Engineer: The target is a universal stress protein family protein from Ferrimicrobium acidiphilum.

Target sequence: MKHWVEETLSNEVEGYLHHVSQQLGDETRPSLTPIPALHLLVPVGSTQDDSAALFWAAADLANRLELQVTILHCREWDLAKGVKYFMETKDEATSIITSAMKWFSALNIPAQGVLCDVERGSIGKAIATTSTDYHIDSVMVGLRHKRRLLPGLMGSTVTQVERLVNCPVIVIKLNRRQ

Starting minibinder: MTLSFEEIKELFGEKRKNISKIEDRGDKVAFYFDGFYVVGNYPVEFPIPSKNLTERRLKLAQKILDYLEERVSK

Backbone model:
Amino acid sequence: MKHWVEETLSNEVEGYLHHVSQQLGDETRPSLTPIPALHLLVPVGSTQDDSAALFWAAADLANRLELQVTILHCREWDLAKGVKYFMETKDEATSIITSAMKWFSALNIPAQGVLCDVERGSIGKAIATTSTDYHIDSVMVGLRHKRRLLPGLMGSTVTQVERLVNCPVIVIKLNRRQ
Amino acid sequence: MTLSFEEIKELFGEKRKNISKIEDRGDKVAFYFDGFYVVGNYPVEFPIPSKNLTERRLKLAQKILDYLEERVSK
Repeated sequence: MKHWVEETLSNEVEGYLHHVSQQLGDETRPSLTPIPALHLLVPVGSTQDDSAALFWAAADLANRLELQVTILHCREWDLAKGVKYFMETKDEATSIITSAMKWFSALNIPAQGVLCDVERGSIGKAIATTSTDYHIDSVMVGLRHKRRLLPGLMGSTVTQVERLVNCPVIVIKLNRRQ
Repeated sequence: MTLSFEEIKELFGEKRKNISKIEDRGDKVAFYFDGFYVVGNYPVEFPIPSKNLTERRLKLAQKILDYLEERVSK
């Protein structure tokens, strides 16, 4: 019984795509612009310990699905008595981005880096904004176990991303020194 | 077009191996595998800017689930 619903929906999508093809031309009239690759956003944190697992998963997905990659690092600031201070220097944040770009470049995966400054606790919102601004088709984020990262709520960045991002969000559970 | 939780579950999930849970998150659905999960608001809204982009996005959701299913089996 439910198989018929799935088959019907699949047939409707296929029929709709076929109808659109007839109205737009089956080969697409003049191809004035290359069709852009679908786009994966990979937010990376300050800690390098588990970045390899995230980078391998992102590279594997991007290679299999022919995705382009945007790497995002957010440099957090906070307030102390009304004065803004950053948890990392600009050079430290730039190094995180350039290291990640070299990682993907070594695997021949096209990647660009984005660095943004954000208020502490707003990384998830920045990921969502970036996903809209860069027309991201999927986001891959790492989720760490345990409270050793107590930057407020465990998984609060991942929770924000899951709520705010309007494309598939892939969450990789990262193993640390288990 | 907006699919219900049950339609998304049937279209994207019920025939796949190694899914440990499919969770209704209101406007989104989460598919759980061992070690990772994916959350999305399947499918994408229209009207369609081009046939090719729409087809690629619909197929992307399926391909991500294919990838995750395969990765667990290793």

All structures and binding outcomes here are predictions, with no measurements behind them.

Classify the binder variant Glu10Lys plus Arg57Phe as affinity-enhancing, affinity-reducing or neutral.

Analyst: Predicted neutral, so the starting design remains the running best. Phe57 gives up arginine's salt bridge to target Asp137 and finds no lasting partner, while Lys10 loses a faint touch on target Val5. The binder shifts, and that bridge appears dispensable.

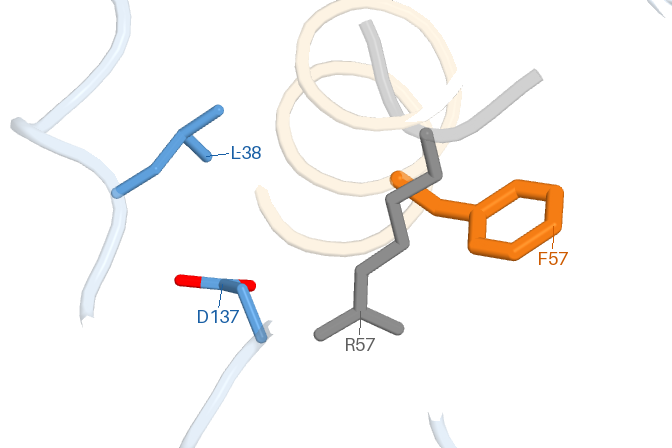
Binder Arg57Phe near target Leu38 and Asp137, with the old side chain gray, the new one orange and target residues blue. Only one of the repeated predictions is pictured each time, with dashes for its possible hydrogen bonds; the text counts only contacts that most of the models share.

Engineer: Is Gly35Glu plus Leu60Met an improvement over the running best?

Analyst: Yes, a large predicted improvement, and both mutations carry forward. Leu60, in the binder's second helix, rests against target Leu38 and Asp137; the longer, flexible methionine also reaches target Leu67 and Ser138. Binder position 35 keeps its backbone hydrogen bond to target Lys173. As the pose adjusts, binder Phe36 meets target Ala57, and binder Arg56 replaces Arg57 in bridging to target Asp137. Fuller packing may help, but neither mutation is tested alone.

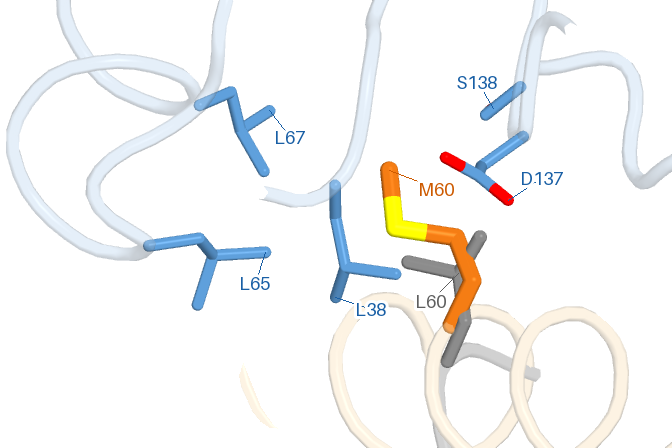
Binder Leu60Met among target Leu38, Leu65, Leu67, Asp137 and Ser138.

Engineer: Gain, loss or no change from Leu3Pro, Phe36Gln and Gln62Met?

Analyst: No real change in predicted binding, so none is kept. Gln36 retains phenylalanine's contact with target Ile172 but trades target Ala57 for packing and a hydrogen bond with target Lys173. Binder Glu35 swaps its backbone bond to that lysine for a salt bridge. These exchanges may cancel out. Binder positions 3 and 62 at most graze the target.

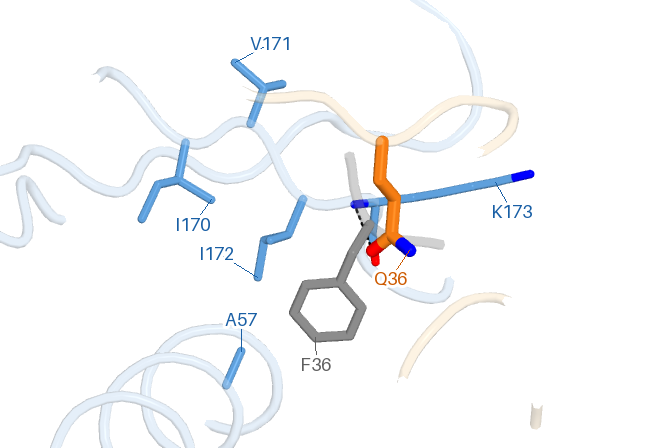
Binder Phe36Gln with target Ala57, Ile172 and Lys173.

Engineer: Against this target, is Val44Asp plus Asn52Glu predicted to improve on the running best?

Analyst: No, it is a large predicted step backward. Neither loop position has a stable target contact before or after, yet the binder moves and its Phe36 leaves target Ala57. The added negative charges might disturb the loop; the contacts offer no direct explanation.

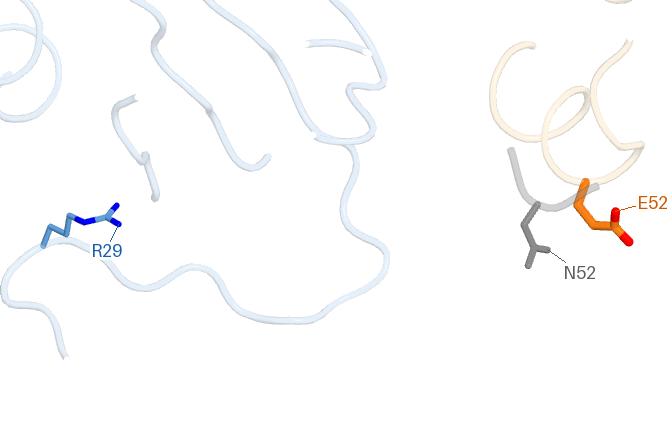
Binder Asn52Glu with target Arg29.

Engineer: Would you expect Leu11Ile, Pro49Met and Glu70Lys to destabilise the complex?

Analyst: No, predicted stability stays about the same, and the running best stands. The mutations remove only glancing contacts with target Glu12, Leu24 and Arg64, respectively, so there is probably little to lose. Binder Arg57 also regains its bridge to target Asp137.

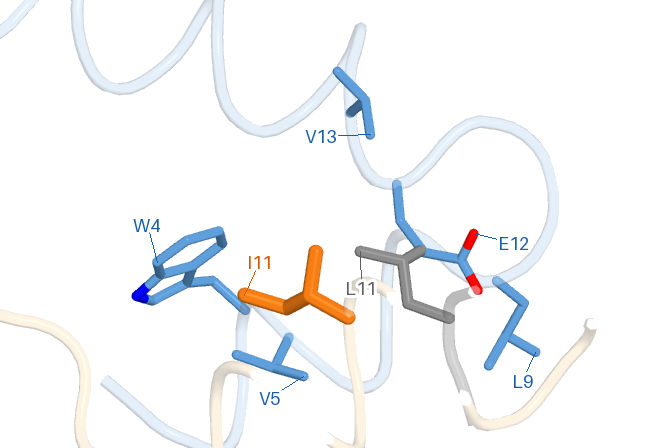
Binder Leu11Ile near target Leu9, Glu12 and Val13.

Engineer: How would you classify the effect of Tyr32Phe, Glu35Gly and Gln62Glu on affinity?

Analyst: Strongly affinity-reducing, by prediction. Gly35 preserves the backbone bond to target Lys173, position 32 still skims that lysine, and Glu62 loses only marginal contacts. Restoring glycine may loosen the loop leading into the binder's pairing strand, though the other mutations could share the blame.

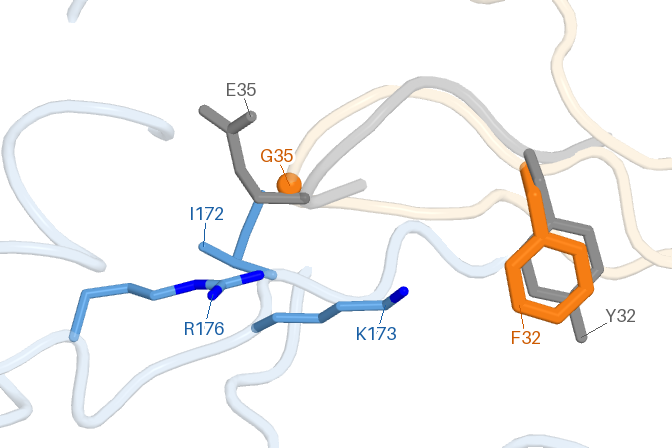
Binder Glu35Gly and Tyr32Phe near target Ile172, Lys173 and Arg176.

Engineer: Is Asn41Arg plus Arg57His an improvement for binding?

Analyst: No, it is predicted to be on par and is not kept. Like arginine, His57 hydrogen-bonds to the backbone of target Asn166, but its packing moves from that residue to target Cys167 and Pro168. Binder position 41 has no steady partner either way. Elsewhere, binder Tyr37 loses target Glu162, possibly offsetting any benefit.

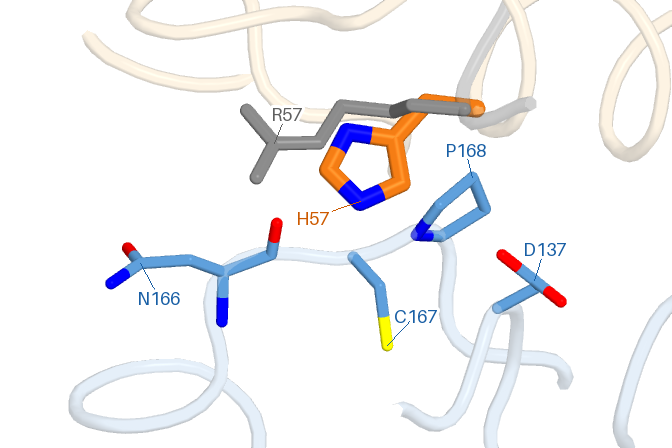
Binder Arg57His with target Asp137, Asn166, Cys167 and Pro168.

Engineer: Gain, loss or no change from Phe36Tyr plus Val44Pro?

Analyst: Essentially no predicted change, and neither is adopted. Tyr36 lies against target Ala57 and Ile172 as phenylalanine does, suggesting that either aromatic ring suits this hydrophobic patch. Binder position 44 still makes no lasting contact.

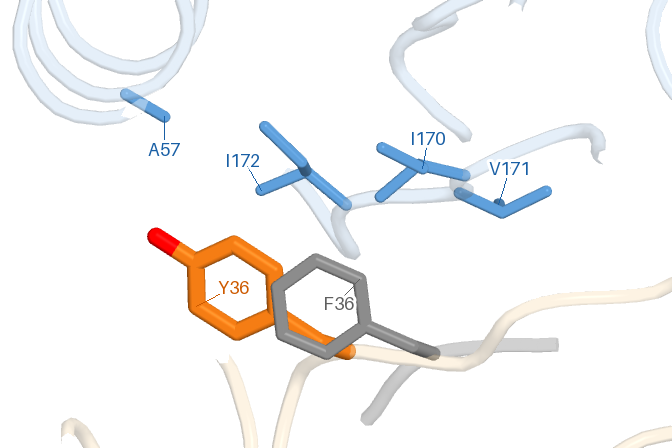
Binder Phe36Tyr with target Ala57, Ile170 and Ile172.

Engineer: Are Arg57His, Lys59Arg and Lys74Arg together predicted to improve on the running best?

Analyst: Yes, predicted binding improves, and this becomes the running best. His57 keeps arginine's contacts with target Asn166 and adds packing against target Cys167 and Pro168. Arg59 exchanges lysine's contact with target Leu38 for a salt bridge to target Glu14. Binder Lys74 sits near the like-charged target Arg64, whereas Arg74 pairs with target Asp60. Better charge pairing is a plausible cause, although the individual contributions are unresolved.

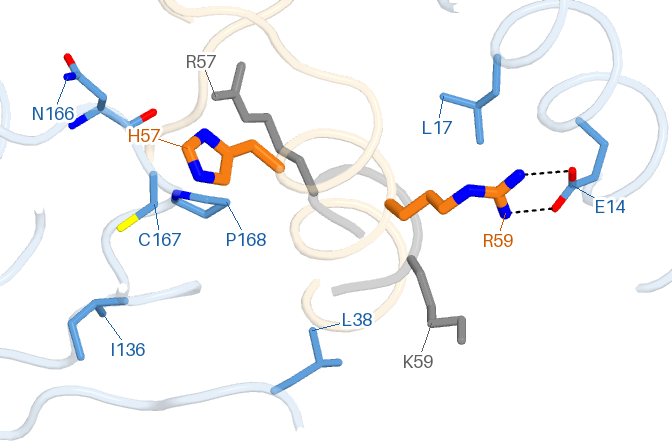
Binder Arg57His and Lys59Arg with target Glu14, Leu38, Asn166, Cys167 and Pro168.

Engineer: Would you expect Ala30Val plus Asn41Arg to destabilise the complex?

Analyst: Yes, severe destabilisation is predicted. In the running best, binder Asn41 now hydrogen-bonds to the backbone of target Asn166, and arginine loses that link. The binder repositions, breaking hydrogen bonds from its Glu35 to target Lys173 and its Tyr37 to target Glu162. Binder position 30 has no steady target contact, so any effect there is probably indirect.

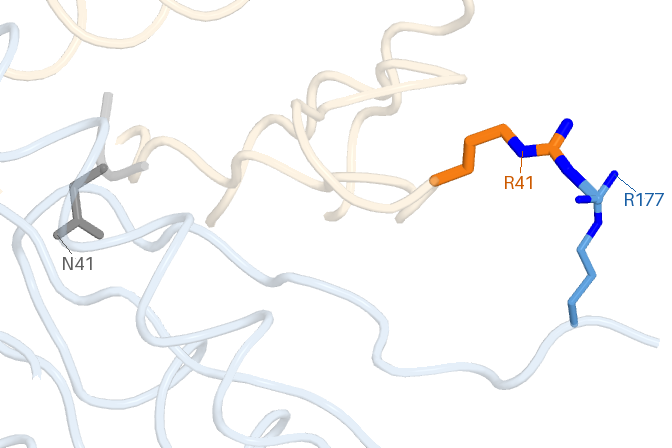
Binder Asn41Arg with target Arg177, the old binder overlaid on the new pose.

Engineer: Classify Asn41Arg, Val44Pro and Leu53Glu together: enhancing, reducing or neutral?

Analyst: Predicted affinity is sharply reduced. Arg41 hydrogen-bonds to target Asn166, but asparagine's bond to that residue's backbone is gone. Glu53 loses a slight touch on target Leu24, and position 44 remains unengaged. The short amide may fit this target loop better than a long, charged side chain.

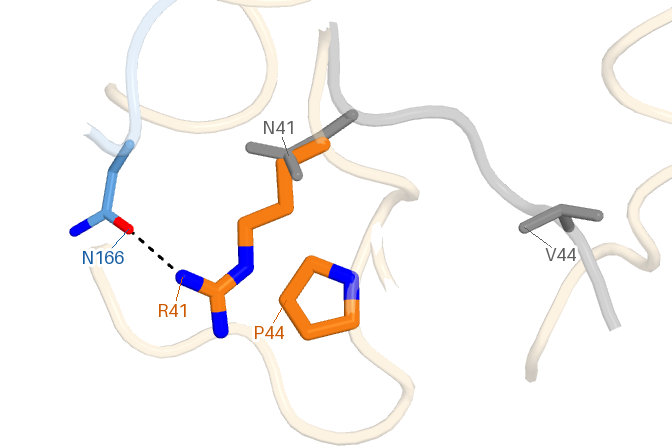
Binder Asn41Arg and Val44Pro with target Asn166.

Engineer: Is the variant with only Asn41Arg and Val44Pro an improvement?

Analyst: No, another large predicted step backward, so the drop does not require Leu53Glu. Arg41 both bonds to and leans on target Asn166, again without the backbone link. Each mutation appears in a neutral variant earlier, so the cost may depend on their pairing or on the newer interface.

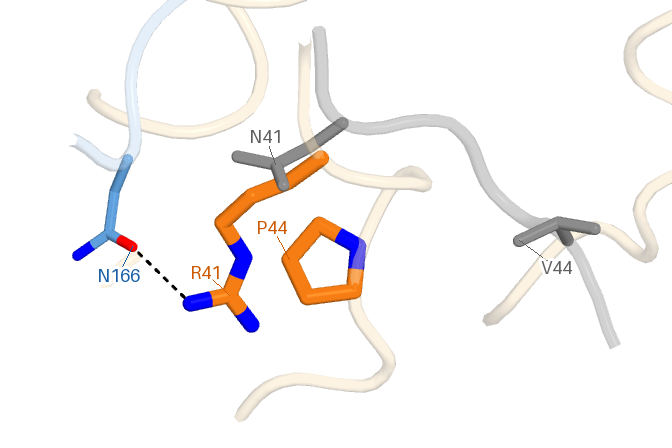
Target Asn166 with binder mutations Asn41Arg and Val44Pro.

Engineer: Gain, loss or no change from Lys28Tyr, Phe36Tyr and Phe46Gly?

Analyst: A predicted loss. Binder Lys28 hydrogen-bonds to the backbones of target Glu162 and Val165, at a helix end where exposed carbonyls suit a positive charge. Tyrosine bonds to target Glu162 and packs against it and Arg163, but forfeits those backbone links. Tyr36 preserves the ring's contacts. Position 46 has no steady target partner, though glycine might loosen the binder's own fold.

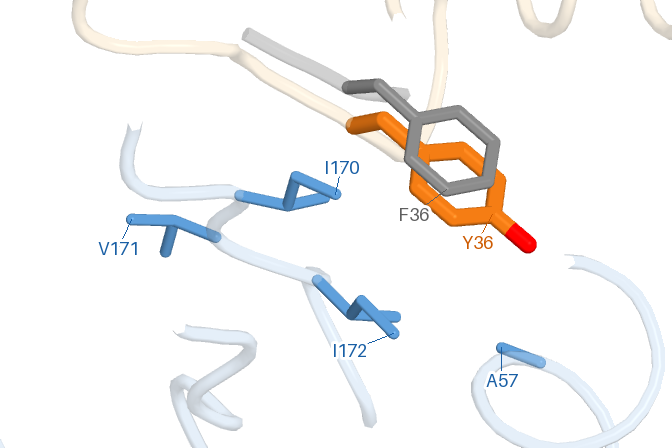
Binder Phe36Tyr beside target Ala57, Ile170, Val171 and Ile172.

Engineer: Is Lys28Tyr plus Val44Pro predicted to improve on the running best?

Analyst: No, predicted binding is far worse. Tyr28 again contacts target Glu162 without lysine's backbone bonds, and Pro44 adds no contact. That points toward keeping lysine, but proline could also contribute by constraining its loop.

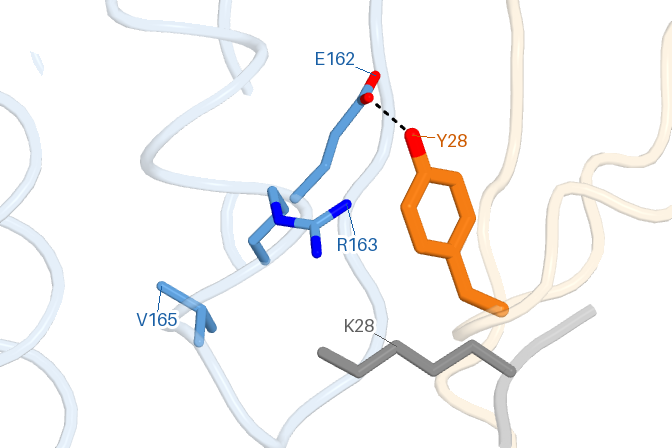
Binder Lys28Tyr with target Glu162, Arg163 and Val165.

Engineer: Would you expect Glu35Arg, Arg56Leu and Arg59Met to destabilise the complex?

Analyst: Yes, the modelled complex is greatly destabilised. Leu56 and Met59 cannot make the arginines' salt bridges to target Asp137 and Glu14, and neither finds firm packing instead. Arg35 reverses a charge while keeping the backbone bond to target Lys173. The missing bridges are a likely cause, though not an isolated one.

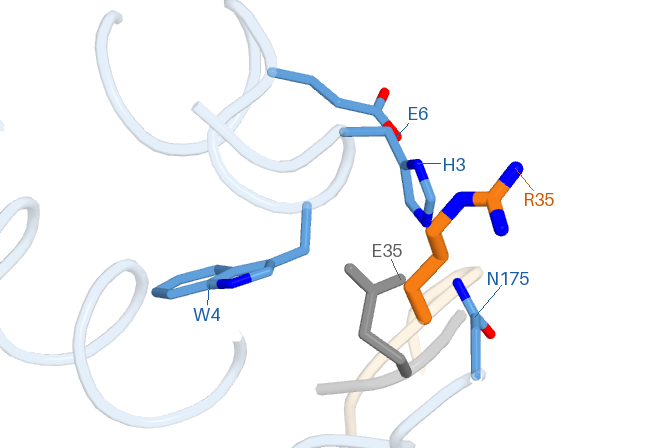
Binder Glu35Arg with target His3, Trp4, Glu6 and Asn175, the old binder overlaid on the new pose.

Engineer: Is Asn18Phe plus Asn41Arg affinity-enhancing, affinity-reducing or neutral?

Analyst: Affinity-reducing in the prediction. Binder position 18 has no stable contact either way, while Arg41 again loses the backbone bond to target Asn166. In the altered pose, binder Tyr37 parts from target Glu162, and binder Glu35 loses its backbone bond to target Lys173. New packing by binder Val38 and Val39 apparently fails to compensate.

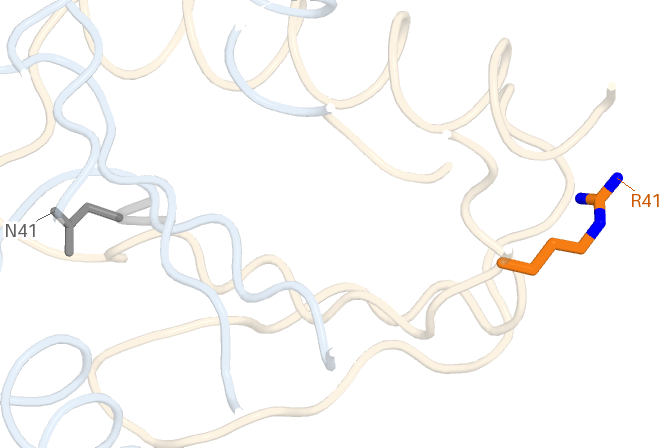
Binder Asn41Arg, the old binder overlaid on the new pose, with no target residue near enough to draw.

Engineer: Is the Glu35Trp, Thr54Trp and Glu70Tyr variant an improvement?

Analyst: No, it is a large step backward in predicted binding. Trp35 keeps the backbone bond and adds contact with target Ile172, but binder Phe36 leaves target Ala57. Tyr70 merely rests against target Arg64, where Glu70 now forms a salt bridge. Position 54 gains no steady partner. The added bulk may unsettle the pose, and the lost bridge may matter too.

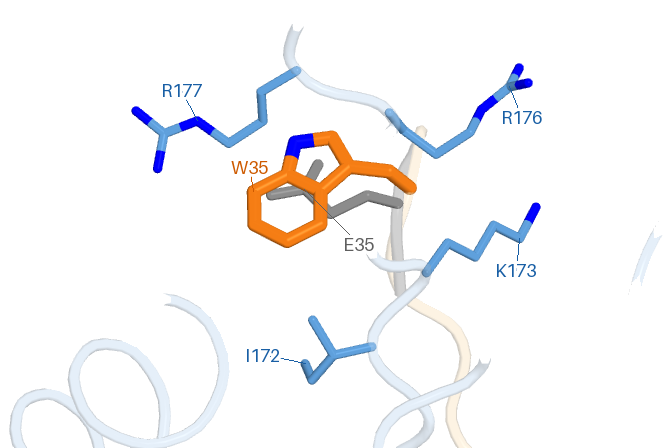
Binder Glu35Trp with target Ile172, Lys173, Arg176 and Arg177.

Engineer: Which design is best overall?

Analyst: The one carrying Gly35Glu, Arg57His, Lys59Arg, Leu60Met and Lys74Arg. It is predicted to bind far better than the start, with a confidently modelled interface.

Final sequence: MTLSFEEIKELFGEKRKNISKIEDRGDKVAFYFDEFYVVGNYPVEFPIPSKNLTERHLRMAQKILDYLEERVSR

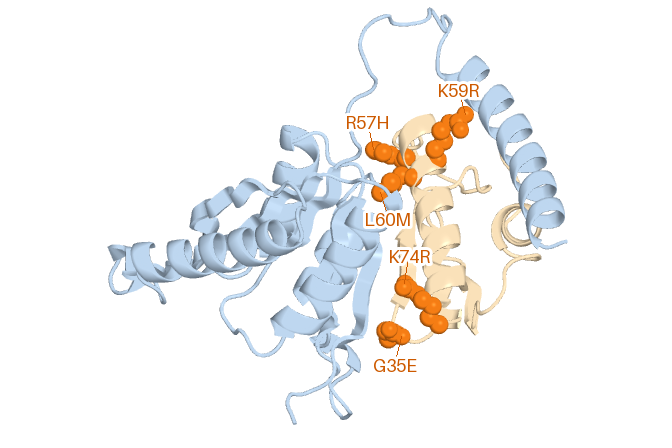
The whole final complex, with the target pale blue, the binder pale orange and side chains that differ from the start as orange spheres.

Engineer: What does this target want from a binder?

Analyst: The predictions favor backbone pairing of binder positions 35, 37 and 39 with target Lys173, Val171 and Val169. Binder Phe36 covers target Ala57 and Ile172, although tyrosine and glutamine each appear in a neutral variant. Binder Arg25, Lys28 and Tyr37 gather around target Glu162, while the compact, polar Asn41 and His57 bond to the backbone of target Asn166.

Along the binder's second helix, they favor hydrophobic packing flanked by complementary charges. Flexible Met60 reaches target Leu38 and Leu67, Ile64 meets target Pro168 and Ile170, and Tyr67 lies against target Leu61. Binder Arg56 pairs with target Asp137, Arg59 with target Glu14, Glu70 with target Arg64, and Arg71 and Arg74 with target Asp60.

In the final binder, the predictions argue against arginine at 41, tyrosine at 28, hydrophobic replacements at 56 and 59, and glycine, arginine or tryptophan at 35. Proline at 44 and added acids in that loop also warrant caution. All of these come from combined mutations, so each single-position preference remains an inference.